# A nanobody against an Mrr domain protein, round by round

The binder covers a surface where hydrophobic side chains from the target's strands meet a helix, with a glycine-rich loop and a charged turn at the edges. The target is a type IV restriction endonuclease Mrr domain-containing protein from a Candidatus Bathyarchaeota archaeon, and the binder is a 118-residue nanobody. All structures and binding outcomes here are computed, not measured.

Target sequence: MSIRRSRTQPYEKGRGFEYKVKRHLEGVGYTVFRSGGSRGPADLVAIKRDEVLLIQCRLHGYLNPKRRERLRVLAGNLGARAILAYREGRRLTLEVIWGGGGGGGR

Starting binder: QVQLVESGGGLVQPGGSLRLSCVASGFTISNSIINWFRQAPGKEREFVAGVIVSVGSTYYADSVKGRFTVSRDDAKNTVYLQMNSLKPEDTGVYYCKRGKGKYGPSLWGQGTQVTVSS

Folding the sequences together gives this model.
């Protein structure tokens, strides 16, 4: 994962970035919910008929290993995909942390 | 066998209420995402409401927010959809769904018909 930093990156607030991710996913057909406070499983939950995404939004692209693993395990148990959303230059990147298939092996 | 069974649908007048049940068999809902979808004639299934049971987080489509409530009874392995202030546009077949996960592939219930007469 490569992160490009610029003077404008610290300027963008996390809530603004979350809303941009939300709008992007809504544009491709998801129903998207932001977590209020600390009760949600991720910053965003995006739902389609056949899939659920658990999305952590980090403007600078860093999600510490403990939180990354927690999200991956939760997504696996729930049959969801774990996604890290971040900005790379002007580009929104959606990195799949875990692909959501069958919860892995047996 | 592993299944979801919806019940509680019926015919109701606008402004009325119904409570739908989604009973799970063959797996425990406590580690599941349970979503309600509905399908009106000639339309695709659309998300209505859902719960991530282990976390207790609930989610509602804008069209039903404030009128519908998802709850659960873990002892009965059941998720409920309380539907208040029903409108003709809520008419459709309501399905509960479990996503693919640790306990197997994704799973749909058979659906229960909700009809709100205008």
């Amino acid at each position: 994962m490569s992160i490009r930093r610029s003077r404008t990156q610290p300027y963008e607030k996390g809530r603004g970035f979350e809303y941009k991710v939300k709008r992007h996913l809504e544009g491709v057909g998801y129903t998207v919910f932001r977590s209020g406070g600390s009760r949600g499983p991720a910053d965003l939950v995006a739902i389609k008929r056949d899939e659920v995404l658990l999305i952590q939004c980090r403007l600078h692209g860093y999600l510490n290993p403990k939180r990354r693993e927690r999200l991956r395990v939760l997504a696996g148990n729930l049959g969801a995909r774990a996604i890290l959303a971040y900005r790379e230059g002007r580009r929104l990147t959606l990195e799949v942390i875990w692909g959501g298939g069958g919860g892995g092996g047996r | 066998q592993v299944q979801l069974v919806e019940s509680g649908g019926g015919l109701v007048q606008p402004g009325g209420s119904l409570r739908l049940s989604c009973v799970a068999s063959g797996f425990t809902i406590s580690n599941s995402i349970i979503n309600w979808f509905r399908q009106a004639p000639g339309k695709e299934r659309e998300f209505v409401a859902g719960v991530i049971v282990s976390v207790g987080s609930t989610y509602y489509a804008d069209s039903v927010k404030g009128r519908f409530t998802v709850s659960r009874d873990d002892a009965k392995n059941t998720v409920y959809l309380q539907m208040n202030s029903l409108k003709p546009e809520d008419t459709g077949v309501y399905y509960c769904k479990r996503g693919k996960g640790k306990y197997g592939p994704s799973l749909w219930g058979q659906g229960t018909q909700v009809t709100v007469s205008s």

Residues are numbered sequentially along each chain, not by an antibody scheme. Each round makes three swaps together in the working design, the best binder so far, so an outcome belongs to the whole set.

## Round 1

What do I33G, Y59L and G101Q do to binding?

Prediction: They impair it greatly.

In the starting binder, Ile33 in CDR1 rests against target Val52 and Leu78, Tyr59 in CDR2 covers target Phe33 and Val45, and Gly101 in CDR3 grazes target Gly76 and Gly79. The variant cannot be placed reliably. Removing one hydrophobic side chain and shrinking another plausibly costs packing. The starting binder remains the working design.

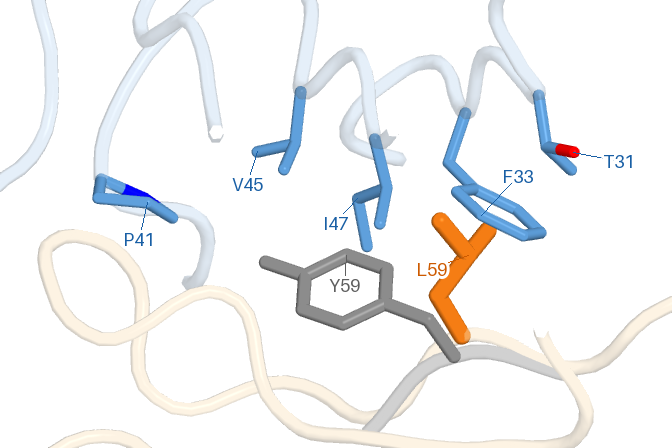
Y59L overlaid on the earlier pose, with the old side chain gray, the new one orange, and target residues including Phe33 and Val45 blue. Here and below, any dashes link polar atoms that lie close in one sampled model; a bond that most other predictions lack is treated as absent in the text.

## Round 2

Are S57N, Y59W and G99P expected to raise or reduce affinity?

Prediction: They should reduce it.

Binder Ser57 starts with a hydrogen bond to the backbone of target Arg39, while binder Gly99 brushes target Leu78. No dependable pose emerges after the swaps. Tryptophan may be too bulky over target Phe33 and Val45, or proline may constrain CDR3.

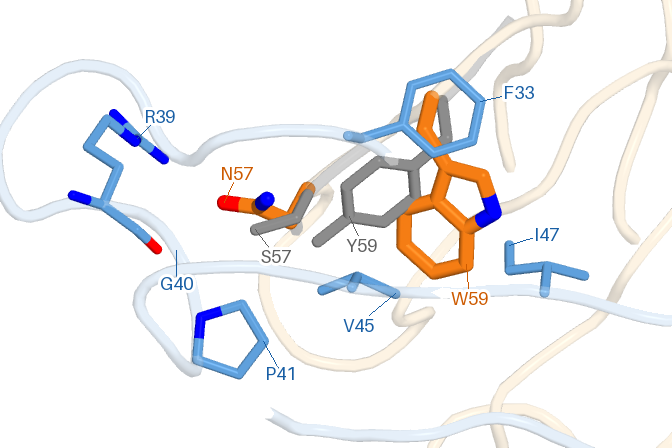
Y59W and S57N overlaid on the earlier pose, near target Phe33, Arg39 and Val45.

## Round 3

Do S32F, N35F and Y59F affect how the binder binds?

Prediction: They seem to, and binding improves greatly.

Binder Asn35 only skimmed target Ile47 and Val52, whereas Phe35 packs against Ile47. Binder Phe59 still covers target Phe33 and Val45, and Phe32, like the serine before it, hardly reaches target Leu78. Nonpolar rings probably suit the hydrophobic strands better.

The binder also shifts. Its Lys102 now lies against target Asn77, with a hydrogen bond between their backbones. Binder Phe37 loses its packing with target Lys48 and Arg49, as binder Ile52 does with target Pro41. All three swaps enter the working design.

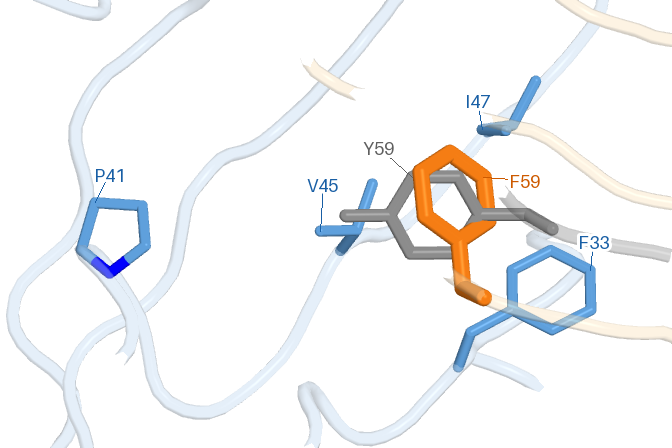
Y59F beside target Phe33, Pro41, Val45 and Ile47.

## Round 4

Are F35L, S57G and S106G favorable for binding?

Prediction: No, they are strongly unfavorable.

Binder Phe35 sits against target Ile47, while Ser57 and Ser106 only brush target Gly40 and Asp50, respectively. The variant's position is uncertain. Leucine may cover Ile47 less well than a ring, and glycine may loosen CDR2.

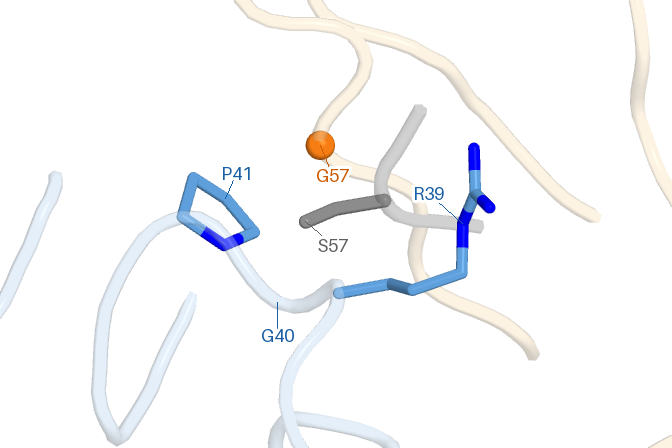
S57G beside target Arg39, Gly40 and Pro41.

## Round 5

What would F35I, I52K and K100R do to binding strength?

Prediction: Probably weaken it a great deal.

The swaps remove the ring against target Ile47 and replace the lysine lying against target Asp50. They also put a charge at binder position 52, which lightly touches target Val45, Leu54, Leu74 and Leu78. Such hydrophobic surroundings probably suit lysine poorly, though there is no trustworthy pose to check.

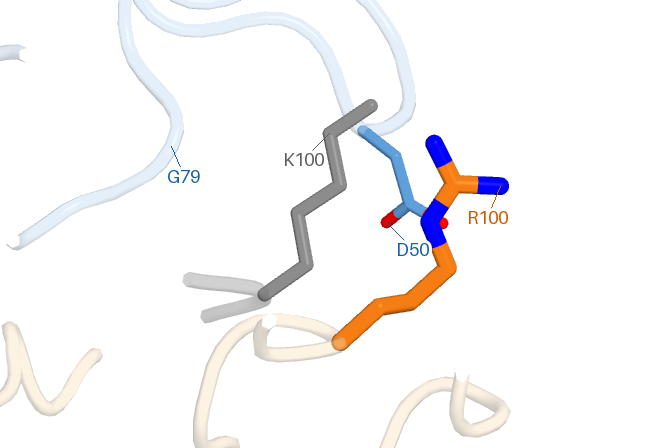
K100R overlaid on the earlier pose, near target Asp50 and Gly79.

## Round 6

Should a binder with T58F, F59M and S106N take priority?

Prediction: No, binding falls.

Binder Met59 keeps the contacts with target Phe33 and Val45, and position 58 trades a faint touch on target Gly36 for one on Ser35. Binder Asn106 gains a hydrogen bond to target Asp50, and Ile52 settles against target Leu78. These gains do not explain the decline, although flexible methionine may fit less snugly than a ring.

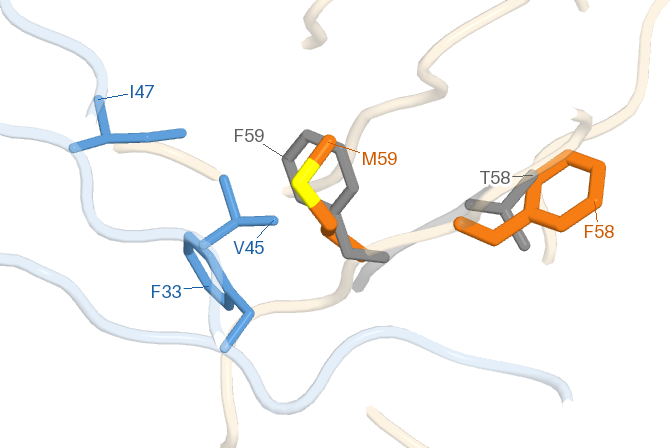
F59M and T58F with target Phe33, Val45 and Ile47.

## Round 7

How do F35R, T58L and S106Y change binding?

Prediction: They impair it.

Binder Arg35 still reaches target Ile47, Leu58 skims target Ser35 and Ser38, and Tyr106 adds packing against target Asp50. Arginine's carbon chain can meet a hydrophobic neighbor, but bringing its charge along may be costly.

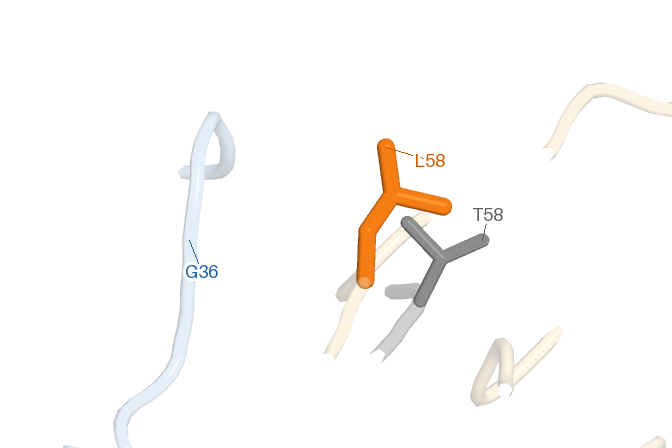
T58L beside target Gly36.

## Round 8

Should N31L, I33T and K102L enhance or reduce affinity?

Prediction: They are expected to reduce it sharply.

Beforehand, binder Ile33 contacts target Val52 and Leu78, Lys102 holds target Asn77, and Asn31 grazes target Asn77 and Leu78. The variant finds no convincing placement. Threonine, like glycine in round 1, offers less hydrophobic surface at binder position 33, which may contribute.

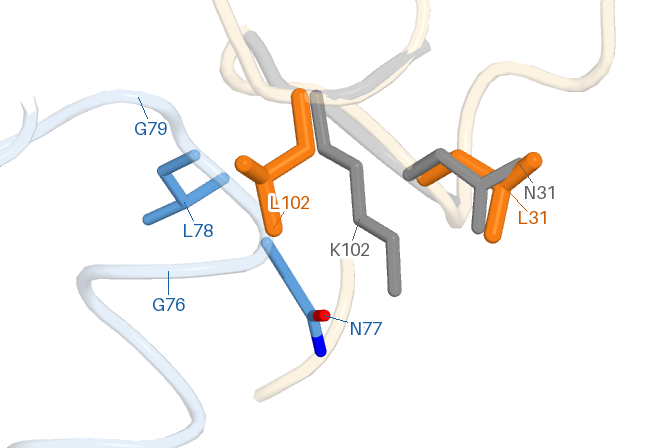
K102L and N31L overlaid on the earlier pose, near target Asn77 and Leu78.

## Round 9

Do S54T, F59L and K100N make a difference to binding?

Prediction: Apparently so, as binding weakens markedly.

Binder Leu59 meets target Phe33, Val45 and now Ile47, while Thr54 stays marginal near target Leu74 and Leu78. Binder Asn100 exchanges lysine's contact with target Asp50 for a backbone hydrogen bond to Gly79, and binder Ile52 gains packing against target Leu78. Losing both a ring and a positive charge beside an acid may outweigh these additions.

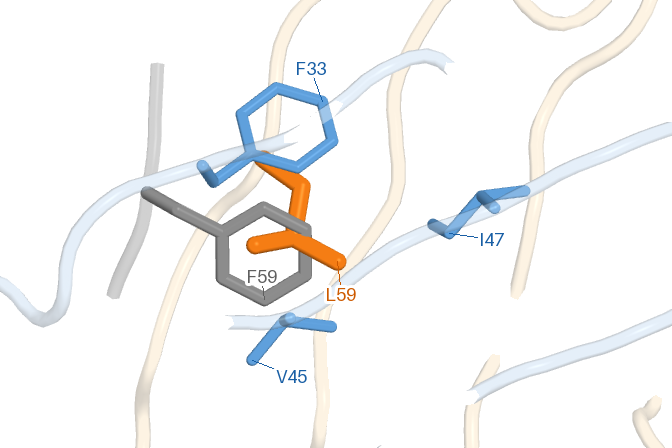
F59L beside target Phe33, Val45 and Ile47.

## Round 10

Is the combination of F32Y, G101T and K102P favorable?

Prediction: No, it is unfavorable.

Binder position 32 remains at the fringe of target Leu78. Binder Thr101 and Pro102 both press against that leucine, Pro102 also meets target Gly79, and binder Tyr60 gains contact with target Gly36. However, position 102 loses its packing and backbone hydrogen bond with target Asn77. Proline has no backbone NH to donate, which may account for the lost bond.

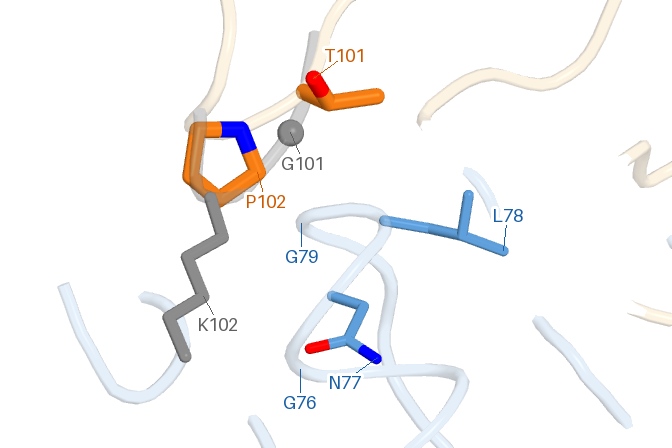
K102P and G101T beside target Asn77, Leu78 and Gly79.

## Round 11

What effect, if any, would S54I, K100Q and K102Y have on binding strength?

Prediction: Probably a large weakening.

Binder Tyr102 preserves both kinds of contact with target Asn77, and position 54 still only brushes target Leu74. Binder Gln100 leaves target Asp50 and merely grazes Leu78 and Gly79. Removing two lysines may lessen attraction to that acid and to the partially negative end of the target helix.

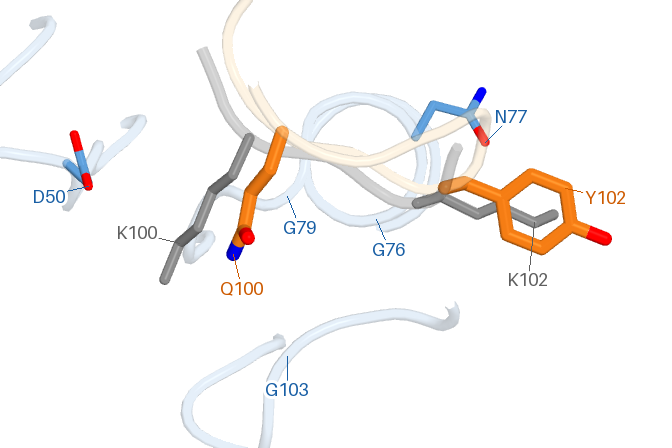
K102Y and K100Q with target Asp50, Asn77 and Gly79.

## Round 12

Are F32M, K100H and K102M worth prioritizing?

Prediction: No, binding falls steeply.

Binder Phe32 has little contact with target Leu78 to lose, but the two lysines engage target Asp50 and Asn77. The new pose is too uncertain to read. Methionine and a mostly neutral histidine would remove both charges, possibly repeating the problem of round 11.

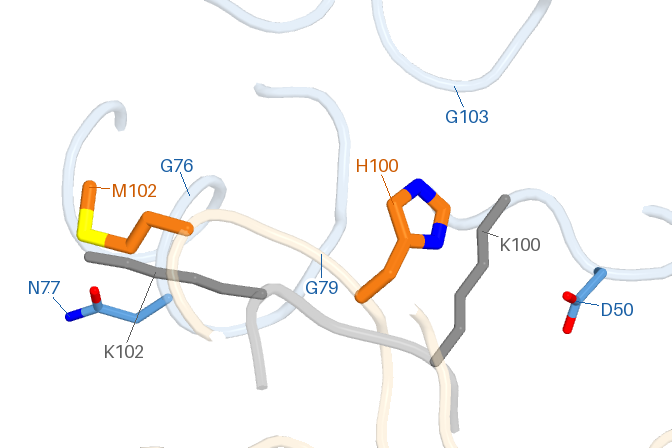
K100H and K102M with target Asp50, Asn77 and Gly79.

## Round 13

What happens to binding with N31T, I52P and K102D?

Prediction: It is severely impaired.

Binder Asn31 and Ile52 lightly touch the target helix, and Lys102 bonds to its Asn77. No reliable arrangement is found for the variant. Proline could distort CDR2, and aspartate could be repelled by the carbonyl oxygens at the helix end.

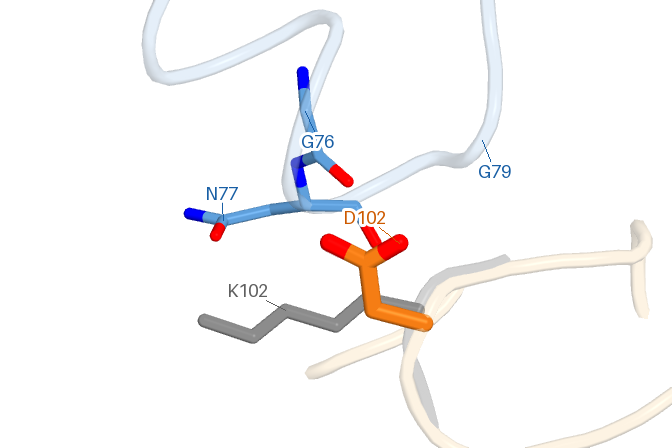
K102D overlaid on the earlier pose, near target Gly76, Asn77 and Gly79.

## Round 14

Would F59Y, K100L and K102Y raise or lower affinity?

Prediction: They are expected to lower it.

Binder Tyr59 keeps target Phe33 and Val45, adds Arg34 and Ser35, and hydrogen-bonds to the backbone of Ala42. Binder Tyr102 retains the hold on target Asn77, but Leu100 loses target Asp50. The extra contacts apparently fail to compensate for replacing the lysines.

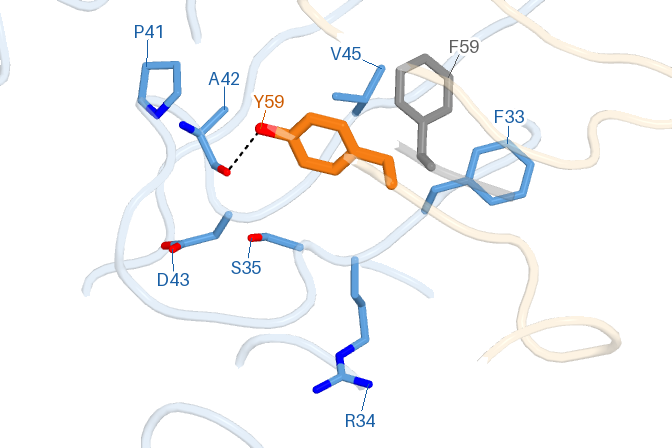
F59Y among target Phe33, Arg34, Ser35, Ala42 and Val45.

## Round 15

Do K100N, Y103G and S106R influence binding?

Prediction: They seem to, and binding weakens.

Binder Asn100 gives up target Asp50, while Arg106 packs against that acid and forms a salt bridge. Binder Gly103 loses tyrosine's light touch on target Asn77. A charge supplied from position 106 may be no substitute for Lys100, or glycine may make CDR3 too flexible.

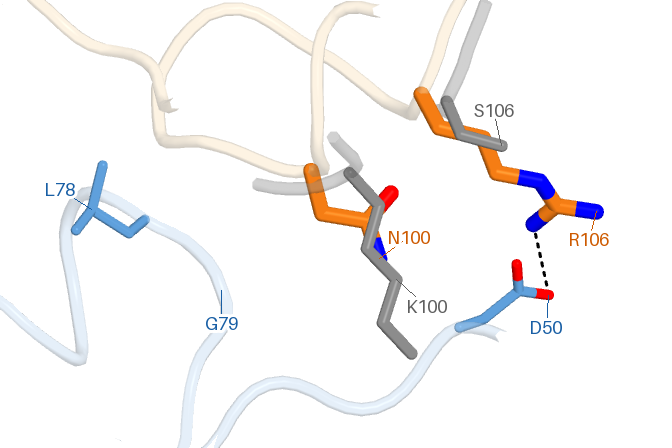
K100N and S106R with target Asp50, Leu78 and Gly79.

## Round 16

Do S57P, G101Y and Y103S amount to a favorable change?

Prediction: No, a very unfavorable one.

Binder Pro57 skims target Ser38, Gly40 and Pro41. Binder Tyr101 only grazes target Asn77, and Ser103 makes no lasting contact. The old contacts were also faint, so they do not explain such a large drop. Altered loop shapes are one possibility.

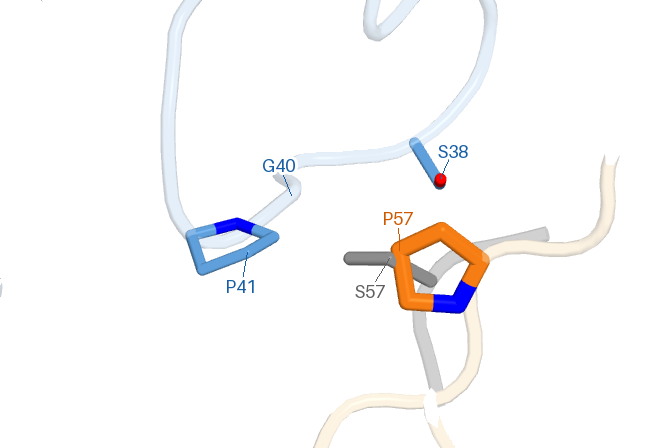
S57P beside target Ser38, Gly40 and Pro41.

## Round 17

What should F35Y, Y103F and S106G do to binding strength?

Prediction: Probably strengthen it.

Binder Tyr35 keeps a ring against target Ile47. Binder Phe103 rests against target Asn77, which tyrosine only brushed, and Gly106 gives up a faint contact with target Asp50. Closer packing at the helix is a plausible source of the gain, though no swap is tested alone. All three join the working design.

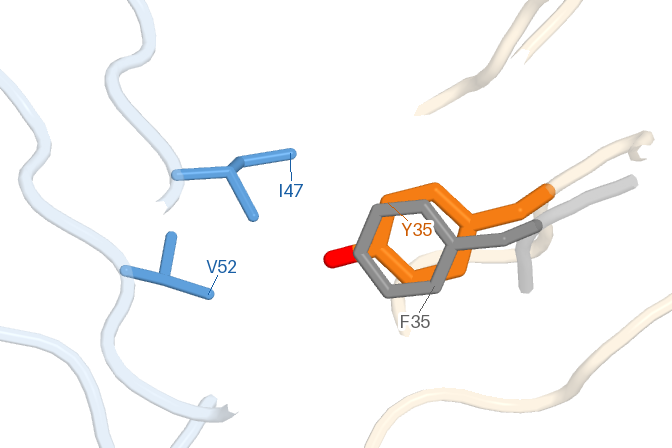
F35Y beside target Ile47 and Val52.

## Round 18

Should F59V, K100Y and G101S be a priority when choosing binders to make?

Prediction: No, binding drops substantially.

Binder Val59 still meets target Phe33 and Val45, but Tyr100 moves from target Asp50 to Gly79. Binder Ser101 packs against target Leu78, and Lys102 gains a hydrogen bond to target Asn77. Meanwhile, binder Ser57 loses the hydrogen bond it makes to target Ser38 in the working design. The missing ring, charge and loop bond probably outweigh the gains.

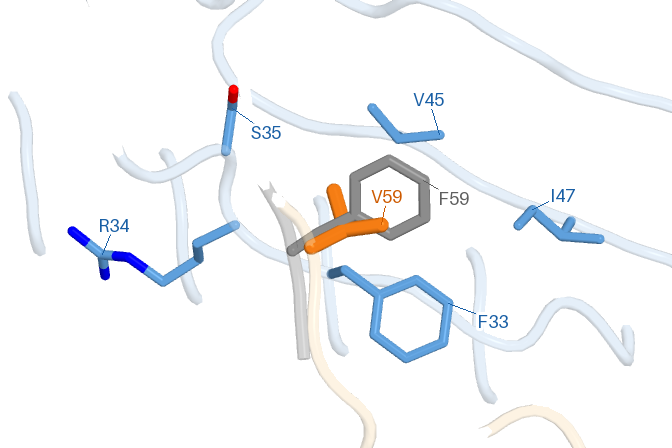
F59V among target Phe33, Val45 and Ile47.

## Round 19

What do F32E, S57A and T58Y do to binding?

Prediction: They impair it heavily.

In the working design, Ser57 hydrogen-bonds to target Ser38, and Thr58 uses both backbone and side chain to bond to the backbone of target Gly36. The variant has no well-defined placement. Losing these small hydroxyl side chains may release the target loop, while binder Glu32 would bring a charge near target Leu78.

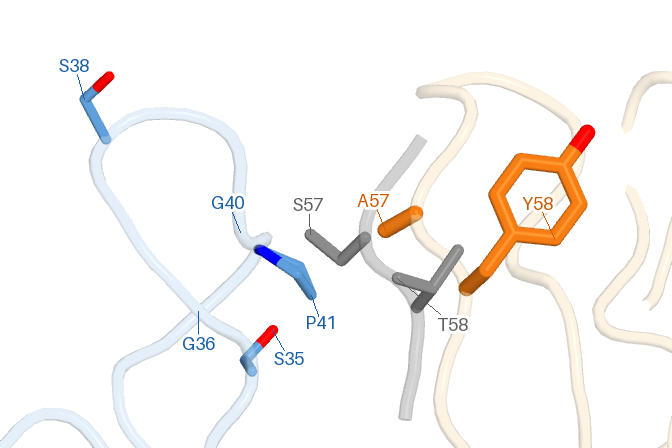
S57A and T58Y with target Gly36, Ser38 and Gly40.

## The best design

The working design from round 17 is the best overall, carrying S32F, N35Y, Y59F, Y103F and S106G relative to the start. It is predicted to bind far better than the starting binder, with moderate confidence in the modelled interface.

Final binder: QVQLVESGGGLVQPGGSLRLSCVASGFTISNFIIYWFRQAPGKEREFVAGVIVSVGSTFYADSVKGRFTVSRDDAKNTVYLQMNSLKPEDTGVYYCKRGKGKFGPGLWGQGTQVTVSS

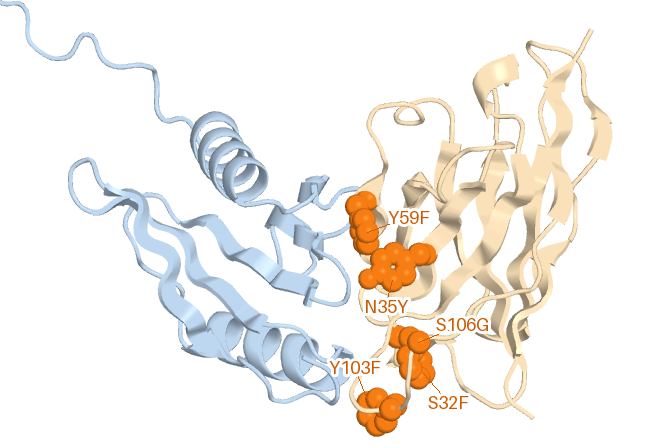
The whole final complex, with the target pale blue, the binder pale orange and side chains that differ from the start as orange spheres.

## What this target wants from a binder

The predictions favor aromatic rings over the target's hydrophobic strands: phenylalanine or tyrosine at binder position 35 against target Ile47, and phenylalanine at 59 against target Phe33 and Val45. The binder's framework Phe47 also meets target Phe33. Binder Ile33, Ile52 and Val55 extend the nonpolar contact to target Leu78, Leu74 and Pro41, respectively.

At the edges, the favored binder uses the small hydroxyl residues Ser57 and Thr58 to bond to target Ser38 and Gly36. In CDR3 it keeps Gly101, sets Lys100 beside target Asp50, and places Lys102 and Phe103 against target Asn77.

The predictions argue against nonaromatic residues at binder positions 35 and 59, a smaller side chain at 33, lysine or proline at 52, bulk at 58, and replacing Lys100 or Lys102. Added contacts from binder position 106 to target Asp50 never accompany an improvement. Because the swaps come in groups, each of these preferences remains an inference.